# Substitutions in a minibinder directed at a cyanobacterial GST C-terminal domain-containing protein

Target, a GST C-terminal domain-containing protein from Cyanophyceae (possibly a single domain of it): MRNTHGCEPSNWQIIDSYLYAPAILTIVIQRFIVPSQGGKTDEDKVKNAVAPAKTAVEAIEALAVASPYLLGSQVTLADFFLIPIFIYLLQAPEFEEIVAQTPKLRAWWDKANQLASVKKVCA

Starting binder, 90 residues: PSELVRKMVEKIDGYIEDGEAALALDPDSRALRRALRRLRRAKRRAERYADIPDDEFTEEVEERLLEIVIEMMDAALAIYVAKLRIKRRQ

A model of the two together, with the target as the first chain:
């Protein structure tokens, strides 16, 4: 039984449903967590995750405003979920390819990484 | 603002549920117990903001909520990693 009242994907649902798995559960885990536990990065898994991650960020890009928050002048769940993903993902070499076609997200991140809580984590 | 916090708490509850299910499969996992403690703490911290008036939803409150989200996602990742280790033991 499906209940579909107001079921258009929102920006945070795109992040949670489509970006998190390829970006965090594949790329970040394979690049950083697996080696930290003595394992070897599975390069094929990482390569296969780039396209879905890129598709997800481009969908987010289409909805982005970046003025200064992702969707406008006020912070939303979309900012709250995308910021931590960017904190992790930017450390991977795949990040630049994934965000290559997303200039609004780049502008958004240039401002978001100046938040005190983000600086604290990145320090 | 109260809708934002409510959805954060819903997400934390989902991660707690996932972690408790994983702990049932590996009751001695210190990683899962620690991740669950972190999530329960994050939930309590977020709940402090659930009824805050709009005019008290300041940039400082936004920063505190962002810290909570970062912690929540780190704990969720720890649960996922612990779940992968349970599968690999088989």
């Amino acid at each position: 039984m499906r209940n579909t009242h107001g079921c258009e994907p929102s920006n945070w649902q795109i992040i949670d449903s489509y970006l998190y798995a390829p970006a965090i559960l594949t790329i970040v885990i394979q690049r950083f967590i697996v080696p930290s536990q003595g394992g070897k990065t599975d390069e094929d898994k990482v390569k296969n995750a780039v396209a879905p991650a890129k598709t997800a960020v481009e969908a987010i890009e289409a909805l982005a405003v970046a003025s200064p928050y992702l969707l406008g002048s006020q912070v939303t769940l979309a900012d709250f979920f995308l910021i931590p993903i960017f904190i992790y993902l930017l450390q991977a070499p795949e990040f630049e390819e994934i965000v290559a076609q997303t200039p609004k997200l780049r502008a958004w991140w240039d401002k978001a990484n100046q938040l005190a809580s983000v600086k604290k984590v990145c320090a | 603002p109260s809708e934002l916090v409510r959805k954060m708490v819903e997400k934390i509850d989902g991660y707690i549920e996932d972690g408790e299910a994983a702990l049932a499969l590996d009751p001695d996992s210190r990683a899962l117990r620690r991740a669950l403690r972190r999530l329960r703490r994050a939930k309590r911290r977020a709940e402090r903001y659930a009824d805050i008036p709009d005019d008290e939803f300041t940039e400082e409150v936004e920063e505190r909520l962002l810290e909570i989200v970062i912690e929540m996602m780190d704990a969720a990742l720890a649960i996922y990693v612990a779940k992968l280790r349970i599968k690999r033991r088989q």

The site was mostly helical. At its centre lay target Leu77, Phe80, Phe81 and Pro84, with target Asp16 and Tyr20 nearby. Binder helix 3 crossed this surface, running from target Ala116 and Ser117 to target Ile29, Ile33 and Gln37, while helix 1 lay alongside.

No binder was made or assayed, and all structures and outcomes were computed. Each mutant was built on and compared with the working design, the best sequence up to that point. Residues belong to the binder unless marked as the target's.

## Mutant 1

The predicted effect of Met8 to Phe, Glu63 to Asp, Val69 to Ile and Leu77 to Asn on binding was neutral. Phe8 and Ile69 kept target Phe80 and added target Leu77 and Phe81, respectively. Asp63 lost the hydrogen bonds to target Ala116 and Ser117, while Asn77 traded packing against target Ile24 for a hydrogen bond to target Tyr20. Gains and losses may have cancelled, and the starting design was retained.

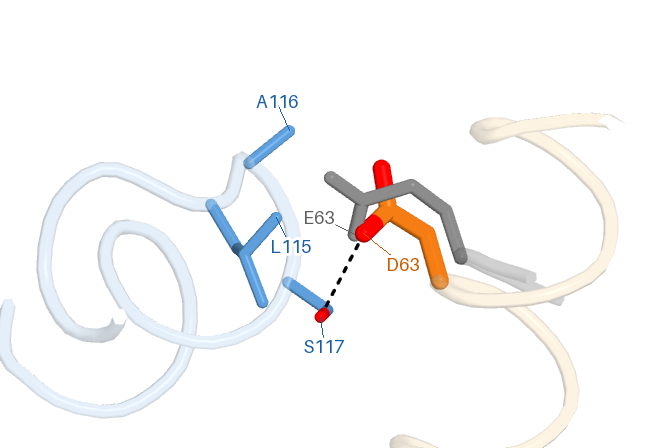
Glu63 to Asp, with the old side chain in gray, the new one in orange and target Leu115, Ala116 and Ser117 in blue. The close-ups each come from a single predicted structure, whose polar contacts are dashed; a bond that most other predictions lack is treated as absent in the text.

## Mutant 2

Lys11 to Ala was assessed, and the verdict was a large predicted loss. In helix 1, Lys11 had formed a salt bridge with target Asp16 and rested against target Phe81. The mutant could not be placed reliably on the target, suggesting that lysine's charge, its long aliphatic stem or both helped anchor the binder.

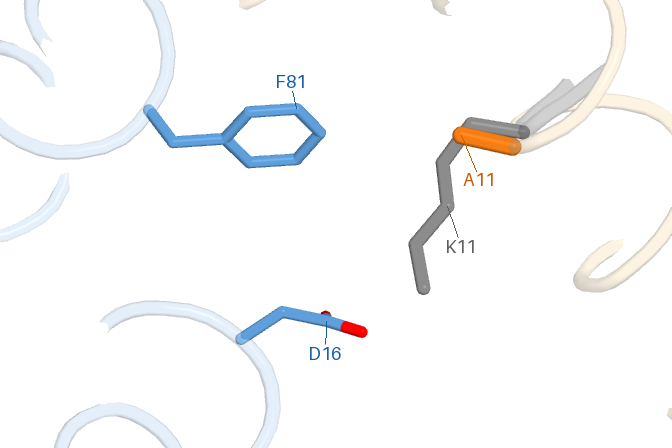
Lys11 to Ala, beside target Asp16 and Phe81.

## Mutant 3

Against the working design, Leu4 to His, Lys11 to Tyr, Met73 to Leu and Arg85 to Glu were predicted to give a poorer binder. Tyr11 reached target Trp12 but replaced the salt bridge to target Asp16 with a hydrogen bond. His4 lost target Phe80, Leu73 lost target Tyr20 and Ile85, and Glu85 lost target Gln37. Any of these could have contributed.

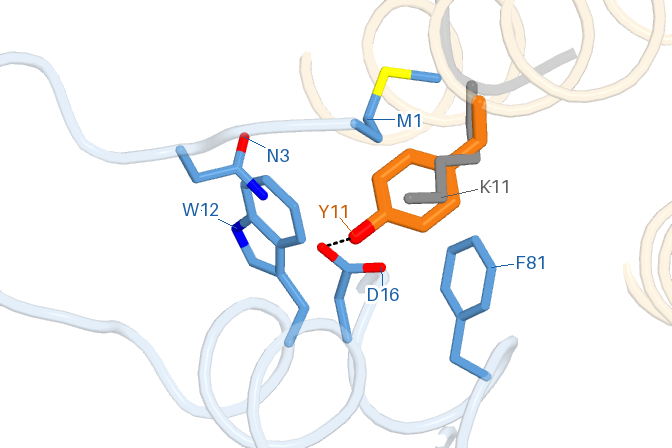
Lys11 to Tyr, near target Trp12, Asp16 and Phe81.

## Mutant 4

The net result of Glu62 to Gln, Glu63 to Asp, Glu67 to Ser and Met73 to Tyr, all in helix 3, was improved predicted binding. Asp63 hydrogen-bonded to the side chain and backbone of target Ser117, and Tyr73 took over methionine's packing against target Tyr20, Phe81 and Pro84. Gln62 gave up a hydrogen bond to target Tyr69, and Ser67 a salt bridge to target Lys120. A ring at position 73 may have suited its aromatic neighbours, but no substitution was isolated. All four entered the working design.

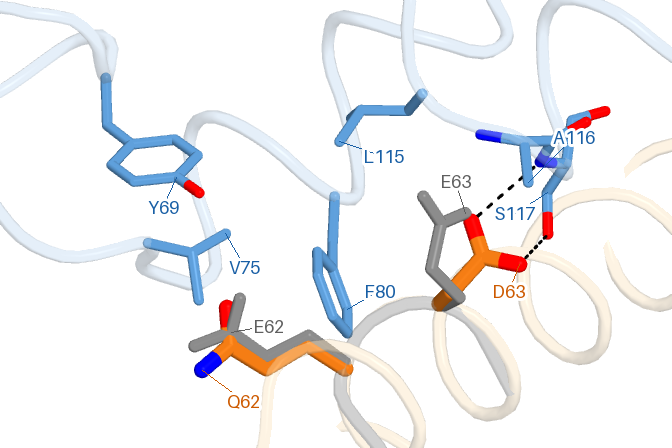
Glu63 to Asp and Glu62 to Gln, with target Tyr69, Val75, Ala116 and Ser117.

## Mutant 5

Given Met8 to Ile, binding was expected to be greatly improved. Methionine had reached from helix 1 to target Phe80, whereas the shorter, branched isoleucine only grazed target Leu77. The contacts did not explain the gain. Ile8 was carried forward.

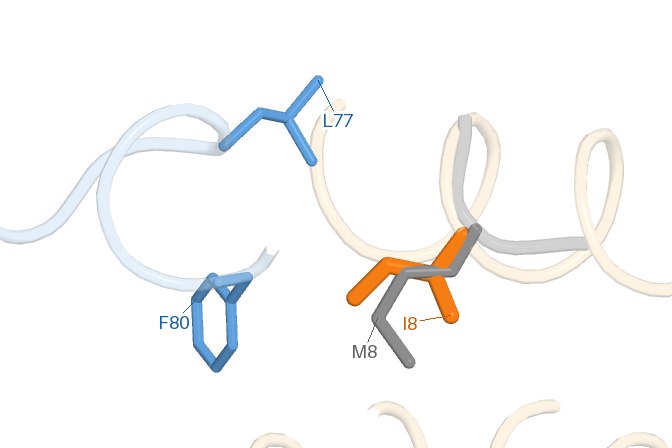
Met8 to Ile, beside target Leu77 and Phe80.

## Mutant 6

The computed effect of Asp63 to Glu and Tyr73 to Phe on binding was neutral. Glu63 still hydrogen-bonded to target Ser117 and also reached target Leu115 and Ala116. Phe73 kept target Tyr20 and Pro84 but lost target Phe81. Either acid seemed acceptable, and the tyrosine hydroxyl appeared dispensable. Neither substitution was kept.

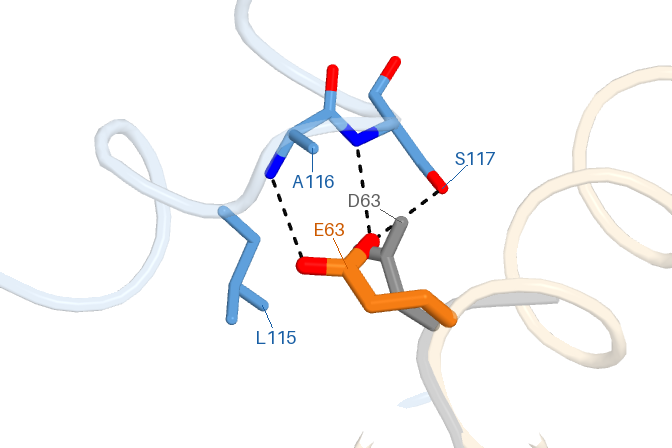
Asp63 to Glu, beside target Leu115, Ala116 and Ser117.

## Mutant 7

For Lys7 to Phe, Ile8 to Val, Asp63 to Ala and Tyr80 to Val, the verdict was a large predicted loss. Phe7 added target Trp12 and Phe81, and Val80 retained target Leu25 and Ile29. However, Val8 made no lasting contact, and Ala63 lost the hydrogen bonds to target Ser117. Removal of that polar attachment was a plausible cause, though it was not tested alone.

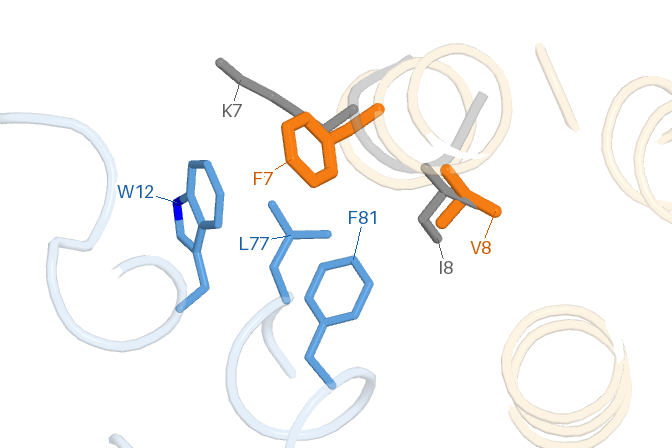
Lys7 to Phe and Ile8 to Val, with target Trp12, Leu77 and Phe81.

## Mutant 8

Relative to the working design, Glu10 to Asp was predicted to leave binding essentially unchanged. Neither acid engaged the target from this helix 1 position, and the charge was conserved. Glu10 stayed.

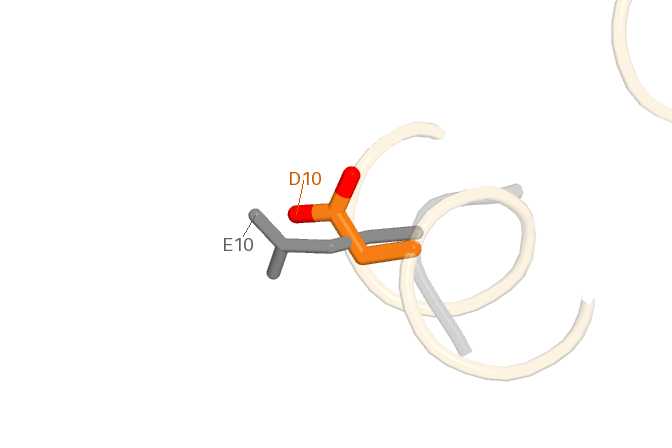
Glu10 to Asp, with no target residue near enough to be drawn.

## Mutant 9

Overall, Arg88 to Glu left predicted binding unaffected. Near the end of helix 3, arginine had only brushed target Gln37, and glutamate made no persistent contact. The position was probably too peripheral for charge reversal to matter, and Arg88 was retained.

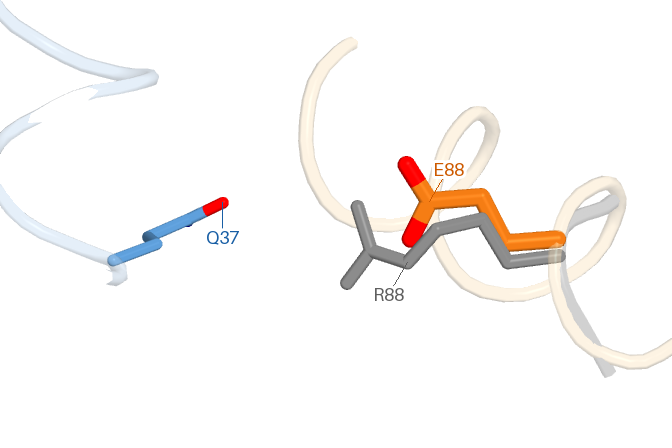
Arg88 to Glu, near target Gln37.

## Mutant 10

With Leu65 to Glu and Val81 to Ala, both in helix 3, binding was expected to improve. Glu65 lay against target Phe80, as leucine had. Ala81 exchanged valine's packing against target Ile33 for a backbone hydrogen bond to target Gln37, perhaps because a smaller side chain let the helix settle closer. Elsewhere, Lys7, Ile8 and Leu77 gained target Phe81, Phe80 and Ile33, respectively, while Leu4 lost target Phe80 and Ile70 lost target Pro84. Both substitutions were adopted.

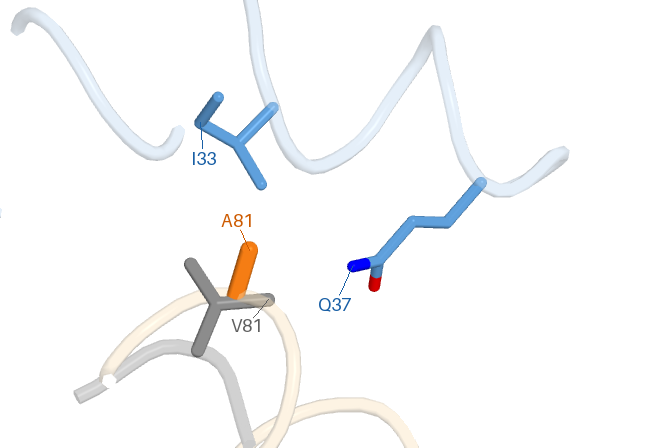
Val81 to Ala, beside target Ile33 and Gln37.

## Mutant 11

The predicted effect of Glu65 to Arg, Tyr73 to Met, Leu84 to Ala and Arg88 to Leu on binding was strongly negative. Arg65 still met target Phe80, but Met73 lost target Phe81, and positions 84 and 88 lost their glancing contacts around target Gln37. Lys7 and Ile8 also left the target's two central phenylalanines. Poorer packing at the centre may have been responsible.

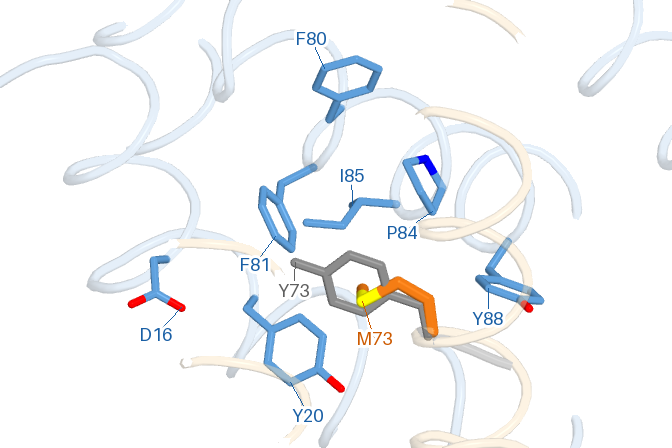
Tyr73 to Met, with target residues including Tyr20, Phe81 and Pro84.

## Mutant 12

Leu66 to Asp, Tyr73 to Trp, Leu84 to Glu and Arg85 to Lys were assessed together, and the verdict was a large predicted loss. No dependable model of the complex emerged. Leu66 had sat against target Phe80 and Ile83, where burying a carboxylate would probably be costly, and tryptophan may have been too bulky for the space Tyr73 occupied. These possibilities could not be separated.

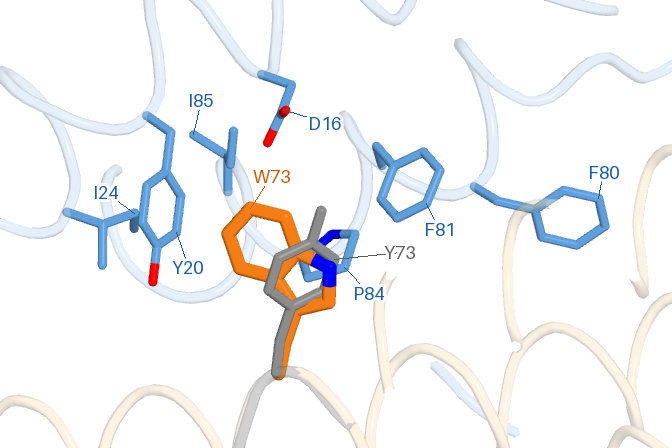
Tyr73 to Trp, with target residues including Tyr20, Phe81 and Pro84.

## Mutant 13

Against the working design, Glu59 to Asp, Tyr73 to Phe, Ala81 to Glu and Arg85 to Met were predicted to give a comparable binder. Phe73 kept tyrosine's partners and added target Ile85. Glu81 preserved the backbone hydrogen bond to target Gln37 while touching target Ile33, and Met85 took arginine's place against target Gln37. Asp59 lost only a marginal contact with target Tyr69. The interface was largely conserved, and the mutant was not adopted.

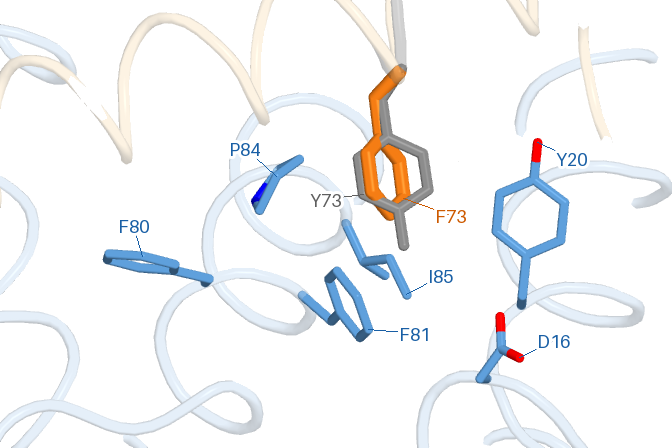
Tyr73 to Phe, near target Tyr20, Phe81, Pro84 and Ile85.

## Mutant 14

Given Ile8 to Leu and Lys11 to Arg, binding was expected to be greatly diminished. Arg11 kept the salt bridge to target Asp16 but lost target Phe81, as did Lys7, and Leu8 no longer reached target Phe80. Although both substitutions were conservative, helix 1 appeared to depend on side-chain shape at one or both positions.

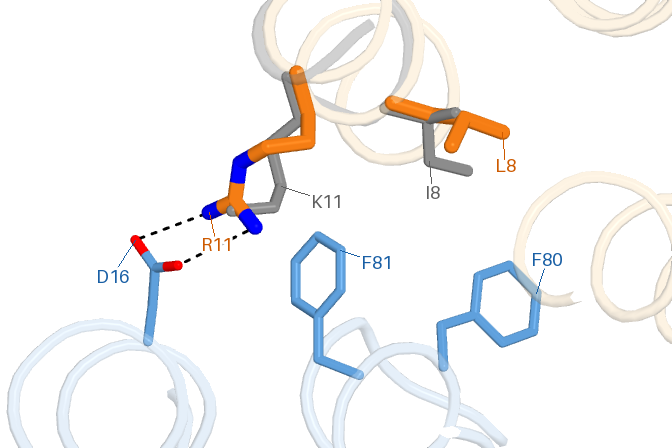
Lys11 to Arg and Ile8 to Leu, with target Asp16, Phe80 and Phe81.

## Mutant 15

The net result of Leu4 to Val, Tyr15 to Arg, Leu77 to Met and Arg88 to Ile was poorer predicted binding. Met77 kept target Ile29, Ile33 and Tyr88, and Ile88 settled against target Gln37. Val4 swapped target Thr76 for target Phe80, while Arg15 lost a faint contact with target Tyr20. Ile8 and Tyr73 stopped packing against target Phe80 and Phe81, respectively, so the cost may have been indirect.

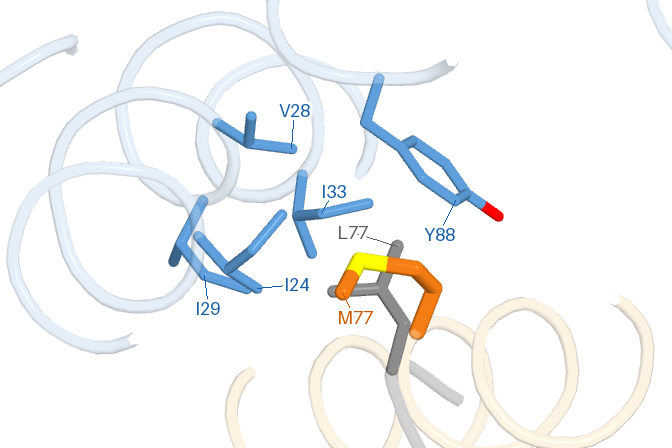
Leu77 to Met, near target Ile29, Ile33 and Tyr88.

## Mutant 16

The modelled effect of reverting Ala81 to Val on binding was negative. Valine regained target Ile33 but lost the backbone hydrogen bond to target Gln37. Leu77 also left target Ile33, and Arg85 left target Gln37. This single reversion supported a role for Ala81 in the gain of mutant 10, possibly because branching next to the backbone hindered a close approach.

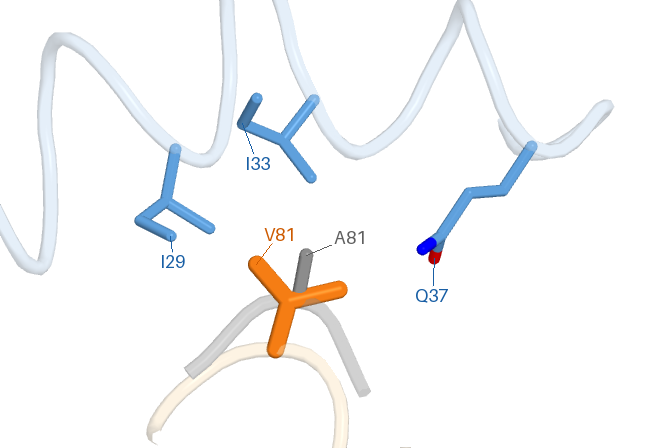
Ala81 to Val, beside target Ile29, Ile33 and Gln37.

## Mutant 17

For the reversion of Glu65 to Leu, the predicted verdict was neutral. Both side chains lay against target Phe80, glutamate presumably through its methylene groups. Together with mutant 16, this pointed to Ala81 as the main source of the gain in mutant 10. Glu65 was retained.

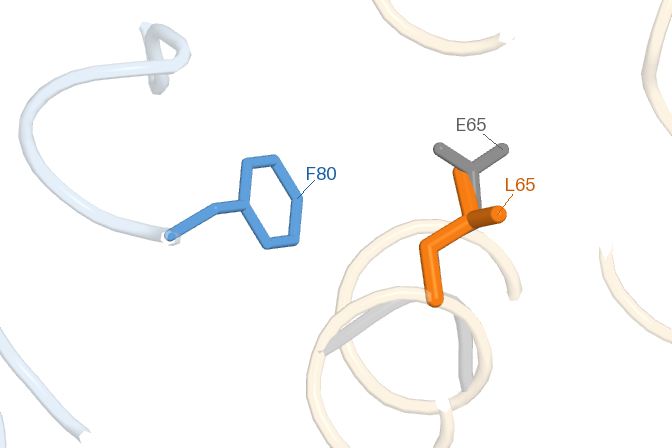
Glu65 to Leu, beside target Phe80.

## Mutant 18

Compared with the working design, Arg85 to Glu was predicted to leave binding about the same. Both residues rested against target Gln37, an uncharged partner that apparently accepted either charge. Arg85 stayed.

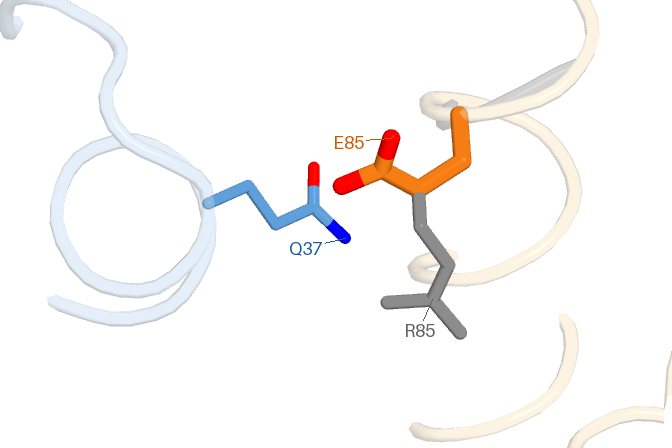
Arg85 to Glu, beside target Gln37.

## Mutant 19

Taken together, Asp63 to Thr and Ala81 to Asp gave much poorer predicted binding. Thr63 touched target Ser117 but no longer hydrogen-bonded to it, echoing mutant 7. Asp81 hydrogen-bonded to target Gln37 but placed a short, charged side chain against the nonpolar target Ile33. Either substitution could have caused the loss.

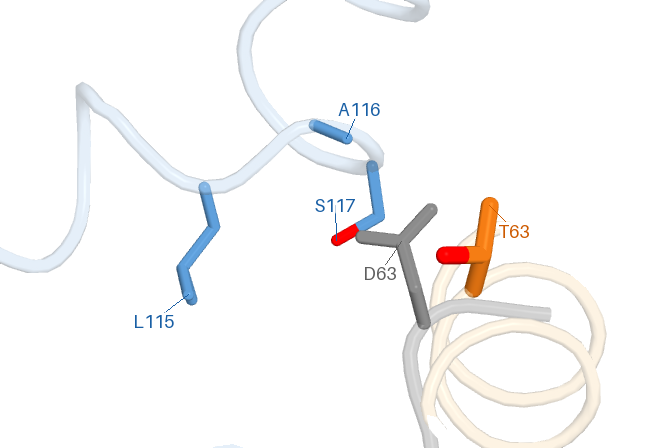
Asp63 to Thr, beside target Leu115, Ala116 and Ser117.

## Final design

The best design overall was mutant 10: PSELVRKIVEKIDGYIEDGEAALALDPDSRALRRALRRLRRAKRRAERYADIPDDEFTEEVQDRELSIVIEMYDAALAIYAAKLRIKRRQ

It carried Met8 to Ile, Glu62 to Gln, Glu63 to Asp, Leu65 to Glu, Glu67 to Ser, Met73 to Tyr and Val81 to Ala. Its interface was modelled with confidence, and it was predicted to bind far better than the starting design.

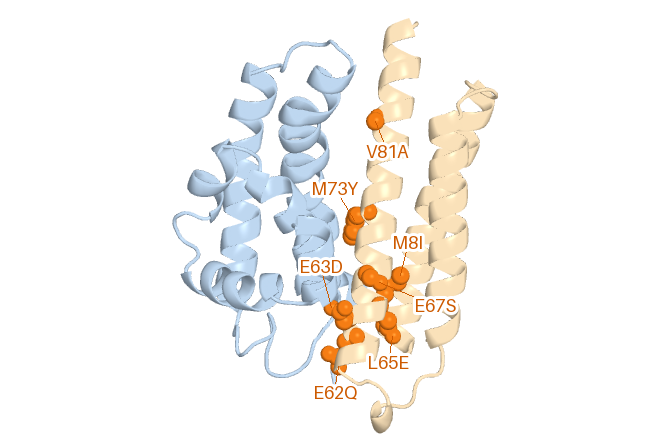
The final complex, with the target in pale blue, the binder in pale orange and side chains differing from the start as orange spheres.

## What the target wanted from a binder

In helix 1, the predictions favored isoleucine at position 8, near target Phe80, and lysine at position 11, which engaged both target Asp16 and Phe81. Every mutant that replaced Lys11 fared worse, although only alanine was tried alone.

Along helix 3, they favored designs with a nonpolar face of Leu66, Val69, Ile70 and Leu77, and tyrosine or phenylalanine at position 73 against target Tyr20 and Pro84. Polar contacts flanked this face: aspartate or glutamate at position 63 for target Ser117, and the backbone at position 81 for target Gln37, where alanine outperformed valine and glutamate was tolerated in one combination. Asp74 hydrogen-bonded to target Tyr88 but was never varied. Positions 10, 65, 85 and 88 each tolerated the single substitution tried.

The predictions disfavored alanine at 11, methionine at 8 and valine at 81. Less certainly, because these came with other substitutions, they argued against valine or leucine at 8, alanine or threonine at 63, aspartate at 66 or 81, and tryptophan or a non-aromatic residue at 73.